The target is a RelE/ParE family toxin from a type II toxin-antitoxin system of Bacteroidota, possibly just one domain of the protein. The site spans a strand near its N terminus and the neighbouring helices, and the binder is a nanobody. Every structure and binding effect described here is computed, and none has been measured.

Target sequence: MNPKYTVIWERNALVEFKSILTYLHTQSSNASRIVKLKMLDRVELLKSNPRLAEADKLKSHPNTNFHAFVVFSYRLTYQIVEKEKLIRILRIRHTSKEPLNY

Starting nanobody: EVQLVESGGGLVQPGGSLRLSCAASGFTSSDYANAWFRQAPGKEREGVSGIFGGGELTYYADSVKGRFTISSDNAKNTVYLQMNSLRPEDTAVYYCARSDYWTSDASWRIIPSYWGKGTLVTVSS

Co-folded model of the target and the binder:
Amino acid sequence: MNPKYTVIWERNALVEFKSILTYLHTQSSNASRIVKLKMLDRVELLKSNPRLAEADKLKSHPNTNFHAFVVFSYRLTYQIVEKEKLIRILRIRHTSKEPLNY
Amino acid sequence: EVQLVESGGGLVQPGGSLRLSCAASGFTSSDYANAWFRQAPGKEREGVSGIFGGGELTYYADSVKGRFTISSDNAKNTVYLQMNSLRPEDTAVYYCARSDYWTSDASWRIIPSYWGKGTLVTVSS
Repeated sequence: MNPKYTVIWERNALVEFKSILTYLHTQSSNASRIVKLKMLDRVELLKSNPRLAEADKLKSHPNTNFHAFVVFSYRLTYQIVEKEKLIRILRIRHTSKEPLNY
Repeated sequence: EVQLVESGGGLVQPGGSLRLSCAASGFTSSDYANAWFRQAPGKEREGVSGIFGGGELTYYADSVKGRFTISSDNAKNTVYLQMNSLRPEDTAVYYCARSDYWTSDASWRIIPSYWGKGTLVTVSS
């Protein structure tokens, strides 16, 4: 049985997630719902598969353990804290903003 | 100063309903994760339910799913826990908590930063 990680969402990611869903809802309530459900499904998979996404190449430093995945047009960045079996969801941003510094 | 004040506890018969309220004051923002915890006599405190924002993220412990509903009124800085089909094993002191982070895991291994004083719920004939 694979070890299970505790996932926490840091404040910046929470605020960004709320802003994204609110914006999408003004465009289409269905689009907002689909993005929400898919993002949450991917986050749930991290509990048993913390490395299923590529490491974040923009922050690829030894021992940082930064990773990212993309859902539709949104990139979620997270950190694995292996000693604590903890996954920290750090940022959720539109991929068009990816070249900007975090 | 920041405060969380629970209300709505009391004595109720098995099968009954009760609504708990958690009024927040002194916080500069409503962008916090809000949670209810409970502690029965002789037992460890456990997470019951949580909500972020207008319900973008919600969580229920398995033991309360389908019976309890968490909701928020951000204009009033108040979080509610509607408790239906109450059972004697729901008897506990219920605490409101706030944190800068969110987790949907029942463990709540990272303790919320802000806590209310608790309100007693007794489910008994």

Residues are numbered sequentially along each chain, without an antibody numbering scheme. In the starting model, the binder's CDR1 meets target R11 and K18, and CDR2 lies against helix residues including L14, F17 and L40. CDR3 follows the target strand from T6 to W9, with binder W102 pairing backbone to backbone with W9. Each round makes swaps in the best design so far and is compared with it.

## Round 1

Is the binder predicted to bind better with F52S/D105R? No, much worse. Binder F52 in CDR2 packs against target L14 and K18, and D105 in CDR3 rests on target T6. Serine removes a broad nonpolar surface, while arginine reverses a charge near target K47. Either could hurt, but the variant has no reliable pose to show which.

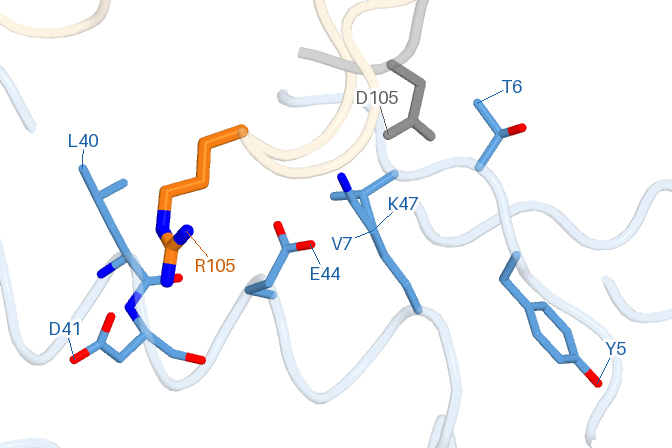
D105R overlaid on the earlier pose near target T6 and K47, with the old side chain gray, the new one orange and target residues blue. These views use one predicted model apiece and draw its polar contacts as dashes; only those that persist from model to model count as bonds in the text.

## Round 2

Does D31L/Y32E affect predicted binding? It seems to: binding weakens sharply. In CDR1, D31 makes a backbone hydrogen bond to target R11 and a salt bridge with K18, while Y32 only grazes R11. Leucine cannot form that bridge, and glutamate puts a charge where a ring was. The variant cannot be placed with confidence, so its contacts are unknown.

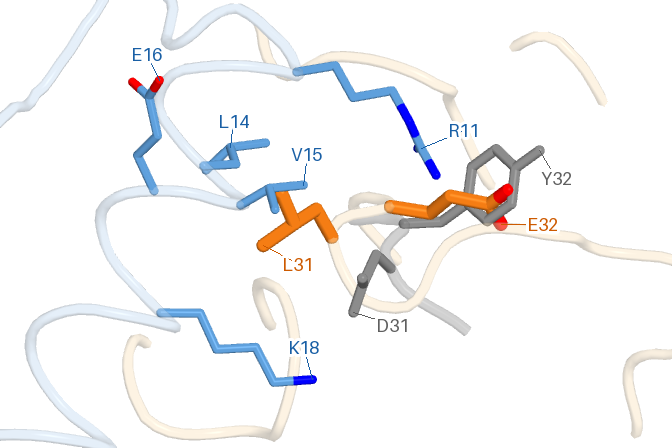
D31L/Y32E overlaid on the earlier pose, beside target R11, L14 and K18.

## Round 3

Is Y32F/L57F predicted to be better, worse or a tie? Worse. Binder F32 brushes target R11 just as the tyrosine does. In CDR2, F57 keeps the leucine's contacts with target W9, F17 and L40 and adds L14, so the contacts do not explain the decline. The larger ring may fit awkwardly, or the lost tyrosine hydroxyl may matter.

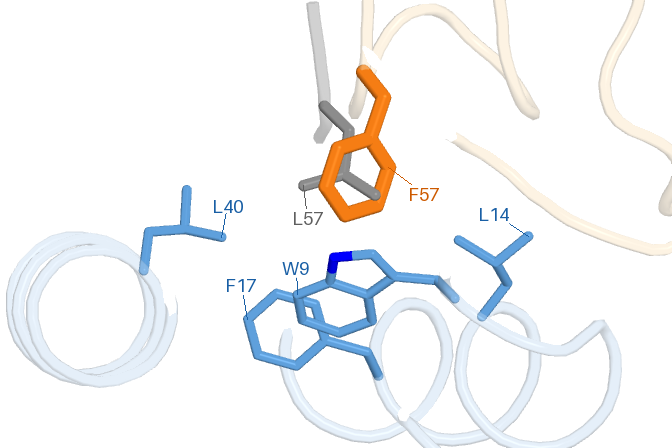
L57F among target W9, L14, F17 and L40.

## Round 4

How does R109Y affect the computed favourability of binding? It goes down. R109 in CDR3 forms a salt bridge with target E84 and a hydrogen bond to its backbone, whereas tyrosine finds no lasting contact. Binder E56 also loses its backbone hydrogen bond to target K36. Since this swap is made alone, it suggests that the long, positive arginine is useful here.

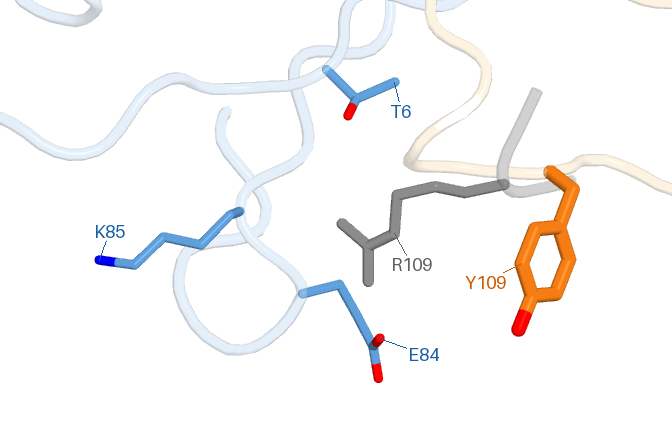
R109Y near target T6, E84 and K85.

## Round 5

Is L57Q/T103S predicted to bind worse than the best design so far? Yes, far worse, and without a dependable pose. Glutamine brings a polar amide to the nonpolar patch of target W9, F17 and L40, which is plausibly costly. In CDR3, T103 hydrogen-bonds to the backbone of target V7, and serine retains the hydroxyl but drops a methyl group. The two effects cannot be separated.

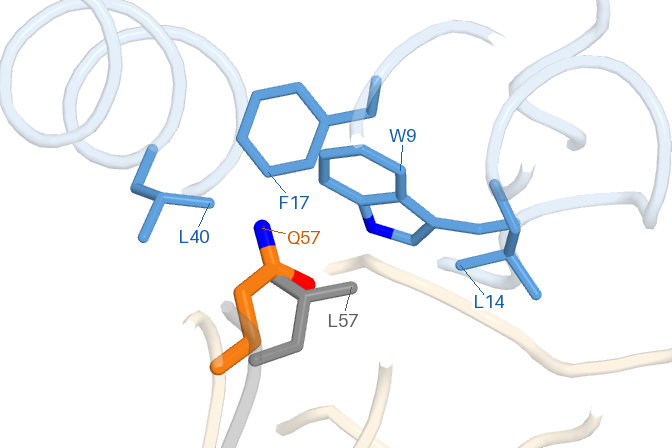
L57Q overlaid on the earlier pose, with target W9, L14, F17 and L40.

## Round 6

Does Y32D/D105Q compromise predicted binding? Yes, severely. Yet binder D32 gains a salt bridge with target R11, and Q105 keeps the T6 contact, packs on K47 and hydrogen-bonds to the backbone of Y5. Binder S104 also gains a hydrogen bond to target K47, while E56 loses its bond to K36. These contacts leave the large drop unexplained, a reminder that new polar bonds need not repay the cost of shedding water.

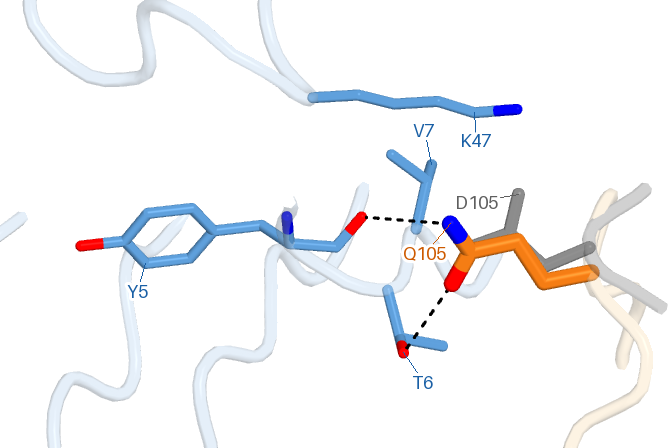
D105Q beside target Y5, T6, V7 and K47.

## Round 7

Does the modelled binder bind better with E56D/D100N? No, worse. The shorter aspartate at CDR2 position 56 keeps target L21 but loses the packing on K18 and the bond to K36. In CDR3, neutral N100 makes a hydrogen bond to target R11 in place of a salt bridge and a backbone pairing. Both losses could contribute, and a new bond from binder S104 to target K47 apparently does not offset them.

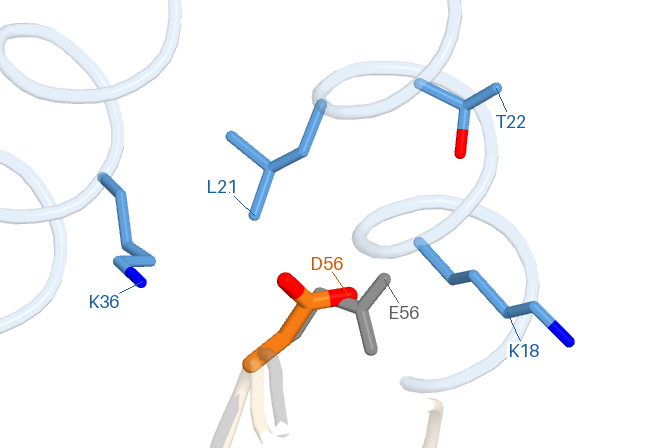
E56D near target K18, L21 and K36.

## Round 8

Does S29I/A33P affect predicted binding? It seems to: binding improves, and both swaps are carried forward. In CDR1, I29 gives up the serine's faint touch on target R11, while P33 packs on L14, which alanine does not steadily reach.

Binder S30 gains a backbone hydrogen bond to target K18, Y32 settles against R11 and Y101 packs on E10, although E56 loses its bond to K36. Proline restricts the backbone and may help shape the loop, but neither swap is tested alone.

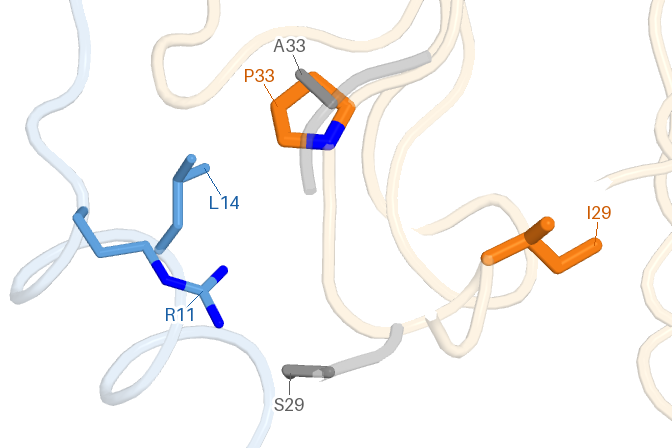
S29I/A33P with target R11 and L14.

## Round 9

Better, worse or a tie: what is the prediction for Y32R/S104A? Much worse, with no trustworthy pose. Binder Y32 now packs on target R11, so arginine would set one positive charge beside another. S104 in CDR3 only skims target V7 and K47, and alanine removes its hydroxyl. Repulsion is a plausible cause, though the pair does not establish it.

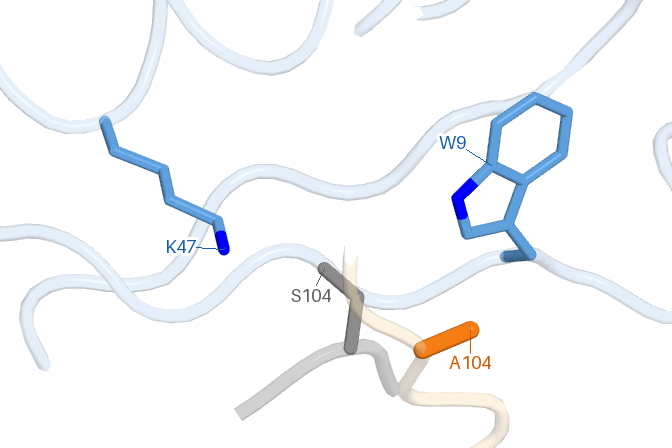
S104A near target W9 and K47.

## Round 10

What does Y32F/L57I do to the computed favourability of binding? It falls steeply, and the pose becomes uncertain. Both swaps look mild: one removes the hydroxyl from the ring against target R11, and the other moves a branch in the side chain against W9, F17 and L40. As in round 3, staying nonpolar is not enough. Shape at binder position 57 may matter, but Y32F is present both times.

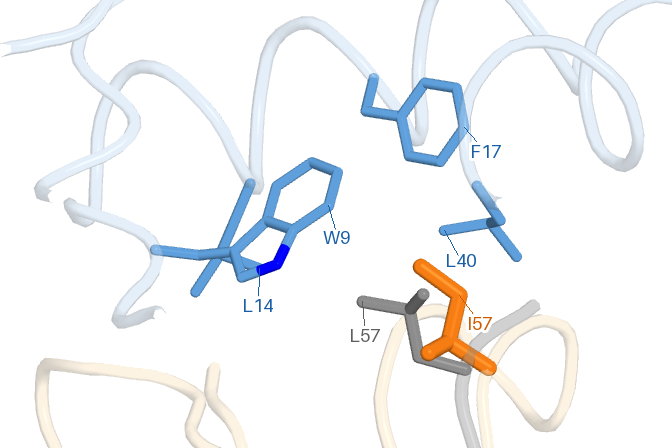
L57I among target W9, L14, F17 and L40.

## Round 11

Is D31S/D100G predicted to be a worse binder than the best design so far? Yes, by a wide margin, and no convincing pose emerges. Serine cannot keep binder D31's salt bridge with target K18. D100 by now has only glancing contact with target W9, R11 and L14, but glycine removes a charge and frees the backbone, which could unsettle CDR3.

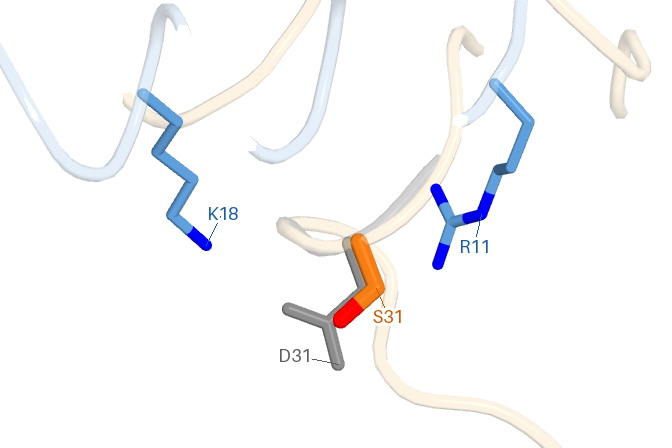
D31S overlaid on the earlier pose, beside target R11 and K18.

## Round 12

Does S107L compromise predicted binding? Yes, it does. S107 in CDR3 lightly brushes target T6, and leucine makes no consistent contact at all. So small a contact change hardly explains the result. A bulky nonpolar side chain with no partner may suit this part of the loop less well than serine.

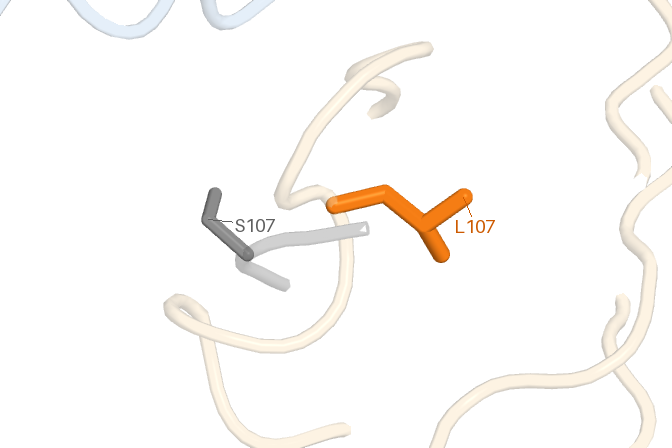
S107L with the old binder overlaid on the new pose, and no target residue near enough to draw.

## Round 13

Is binding predicted to be better with D31S/Y101T? No, about the same, and the swaps are not kept. Binder S31 retains the backbone hydrogen bond to target R11 but loses the K18 salt bridge. T101 in CDR3 packs on target I8 and E10, as tyrosine does. Unless the swaps offset each other, neither the bridge nor the ring is essential, which points toward D100G as the larger problem in round 11.

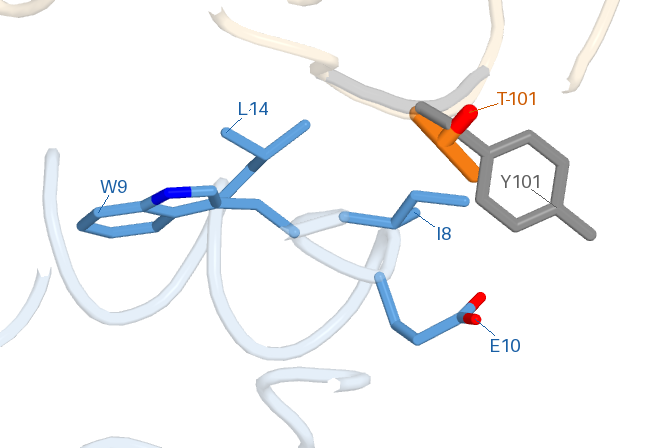
Y101T beside target I8, W9 and E10.

## Round 14

Does T103F/R109K affect modelled binding? It seems to: binding is much weaker. Binder T103 only grazes target T6, V7 and I8 in this design, and the bulkier phenylalanine just grazes the last two. R109 hydrogen-bonds to target T6 and the E84 backbone, forms the E84 salt bridge and packs on T6 and L86. Lysine keeps the charge yet scarcely reaches T6 and E84. Together with round 4, this suggests a role for arginine's broad bonding tip, though F103 may share the blame.

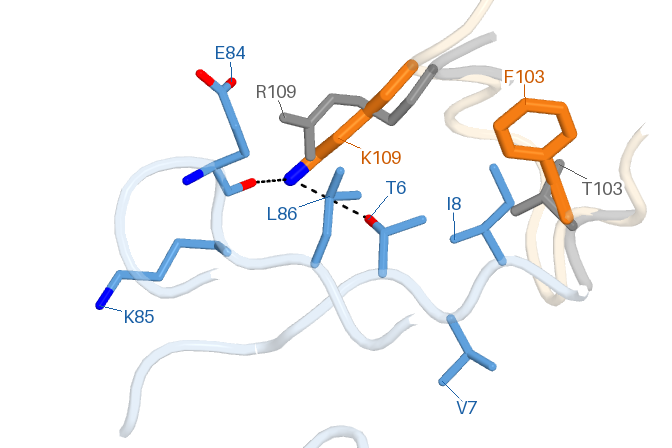
T103F/R109K with target T6, V7, I8, E84 and L86.

## Round 15

Is Y101R predicted to be better, worse or a tie? Better, and it is carried forward. Binder R101 preserves the packing on target I8 and E10 and adds a salt bridge with E10, despite lying near the like charge of target R88. Tyrosine and threonine both pack here without that bridge, so charge pairing is the likely source of the gain.

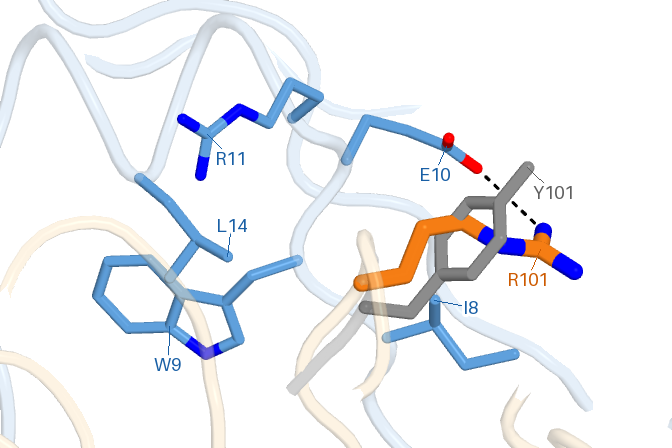
Y101R beside target I8, E10 and R11.

## Round 16

How does F52I affect the computed favourability of binding? It drops sharply, leaving no credible pose. Isoleucine is still nonpolar, but it is smaller and branched where binder F52 offers a flat ring to target L14 and K18. This lone swap suggests that the ring's size and shape matter, which also fits round 1.

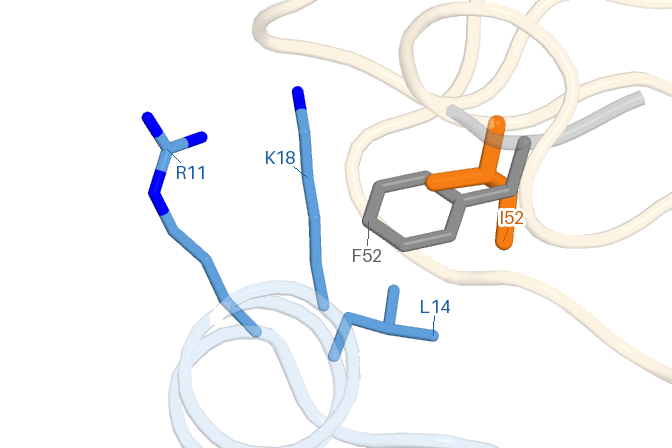
F52I overlaid on its surroundings, with target R11, L14 and K18.

## Round 17

Is E56I/W108Y predicted to bind worse than the best design so far? No, it binds better in the model, and both swaps are kept. Binder E56 packs only on target L21, while I56 covers F17, K18 and L21, a largely nonpolar surface that includes the lysine's carbon chain. In CDR3, W108 has no stable contact, but the smaller Y108 packs on target T6, I8 and L86.

Binder T103 regains its bond to the target V7 backbone and packs on I8. In exchange, binder L57 leaves target F17, S104 loses a backbone pairing with V7, and R109 stops packing on T6. Both swaps add packing, so neither can take sole credit.

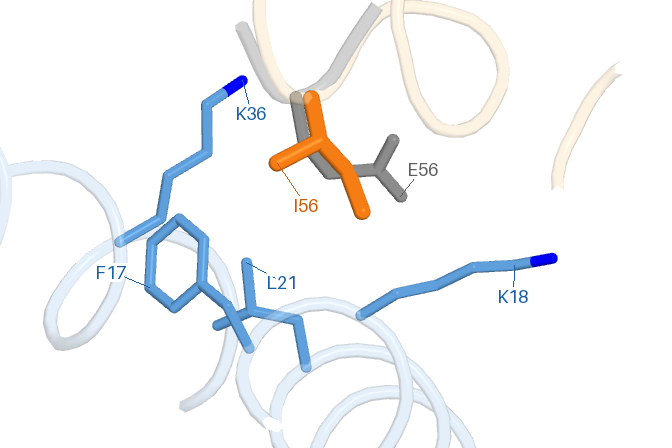
E56I near target F17, K18, L21 and K36.

## What this target wants

The best design overall carries S29I/A33P/E56I/Y101R/W108Y. It is predicted to bind far better than the start, with a confidently modelled interface.

Final nanobody: EVQLVESGGGLVQPGGSLRLSCAASGFTISDYPNAWFRQAPGKEREGVSGIFGGGILTYYADSVKGRFTISSDNAKNTVYLQMNSLRPEDTAVYYCARSDRWTSDASYRIIPSYWGKGTLVTVSS

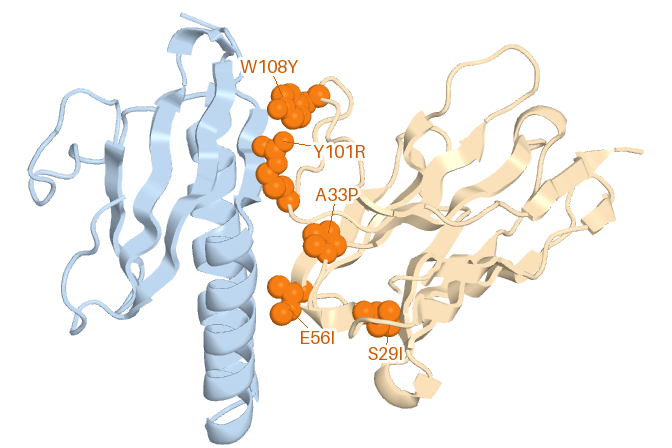
The whole final complex, with the target pale blue, the binder pale orange and side chains that differ from the start as orange spheres.

Along the target's helices, the predictions favor well-fitted nonpolar side chains: binder F52 on L14 and K18, P33 on L14, I56 across F17, K18 and L21, and L57 on L40. Binder Y32 rests on target R11, while S30 and D31 supply polar bonds to K18 and R11, though D31's charge may be dispensable.

Along the strand, they favor binder W102 paired with target W9, T103 bonded to V7, D105 on T6, Y108 and I110 against I8, and a positive R101 beside E10. They also favor keeping binder D100 and R109, although neither is among the main final contacts.

The clearest things to avoid, each tested alone, are isoleucine at binder position 52, tyrosine at 109 and leucine at 107. Every variant altering Y32, L57, D100, T103 or D105 also has weaker predicted binding, but always alongside a second swap. Neither a chemically similar replacement nor an added contact guarantees a better prediction against this target.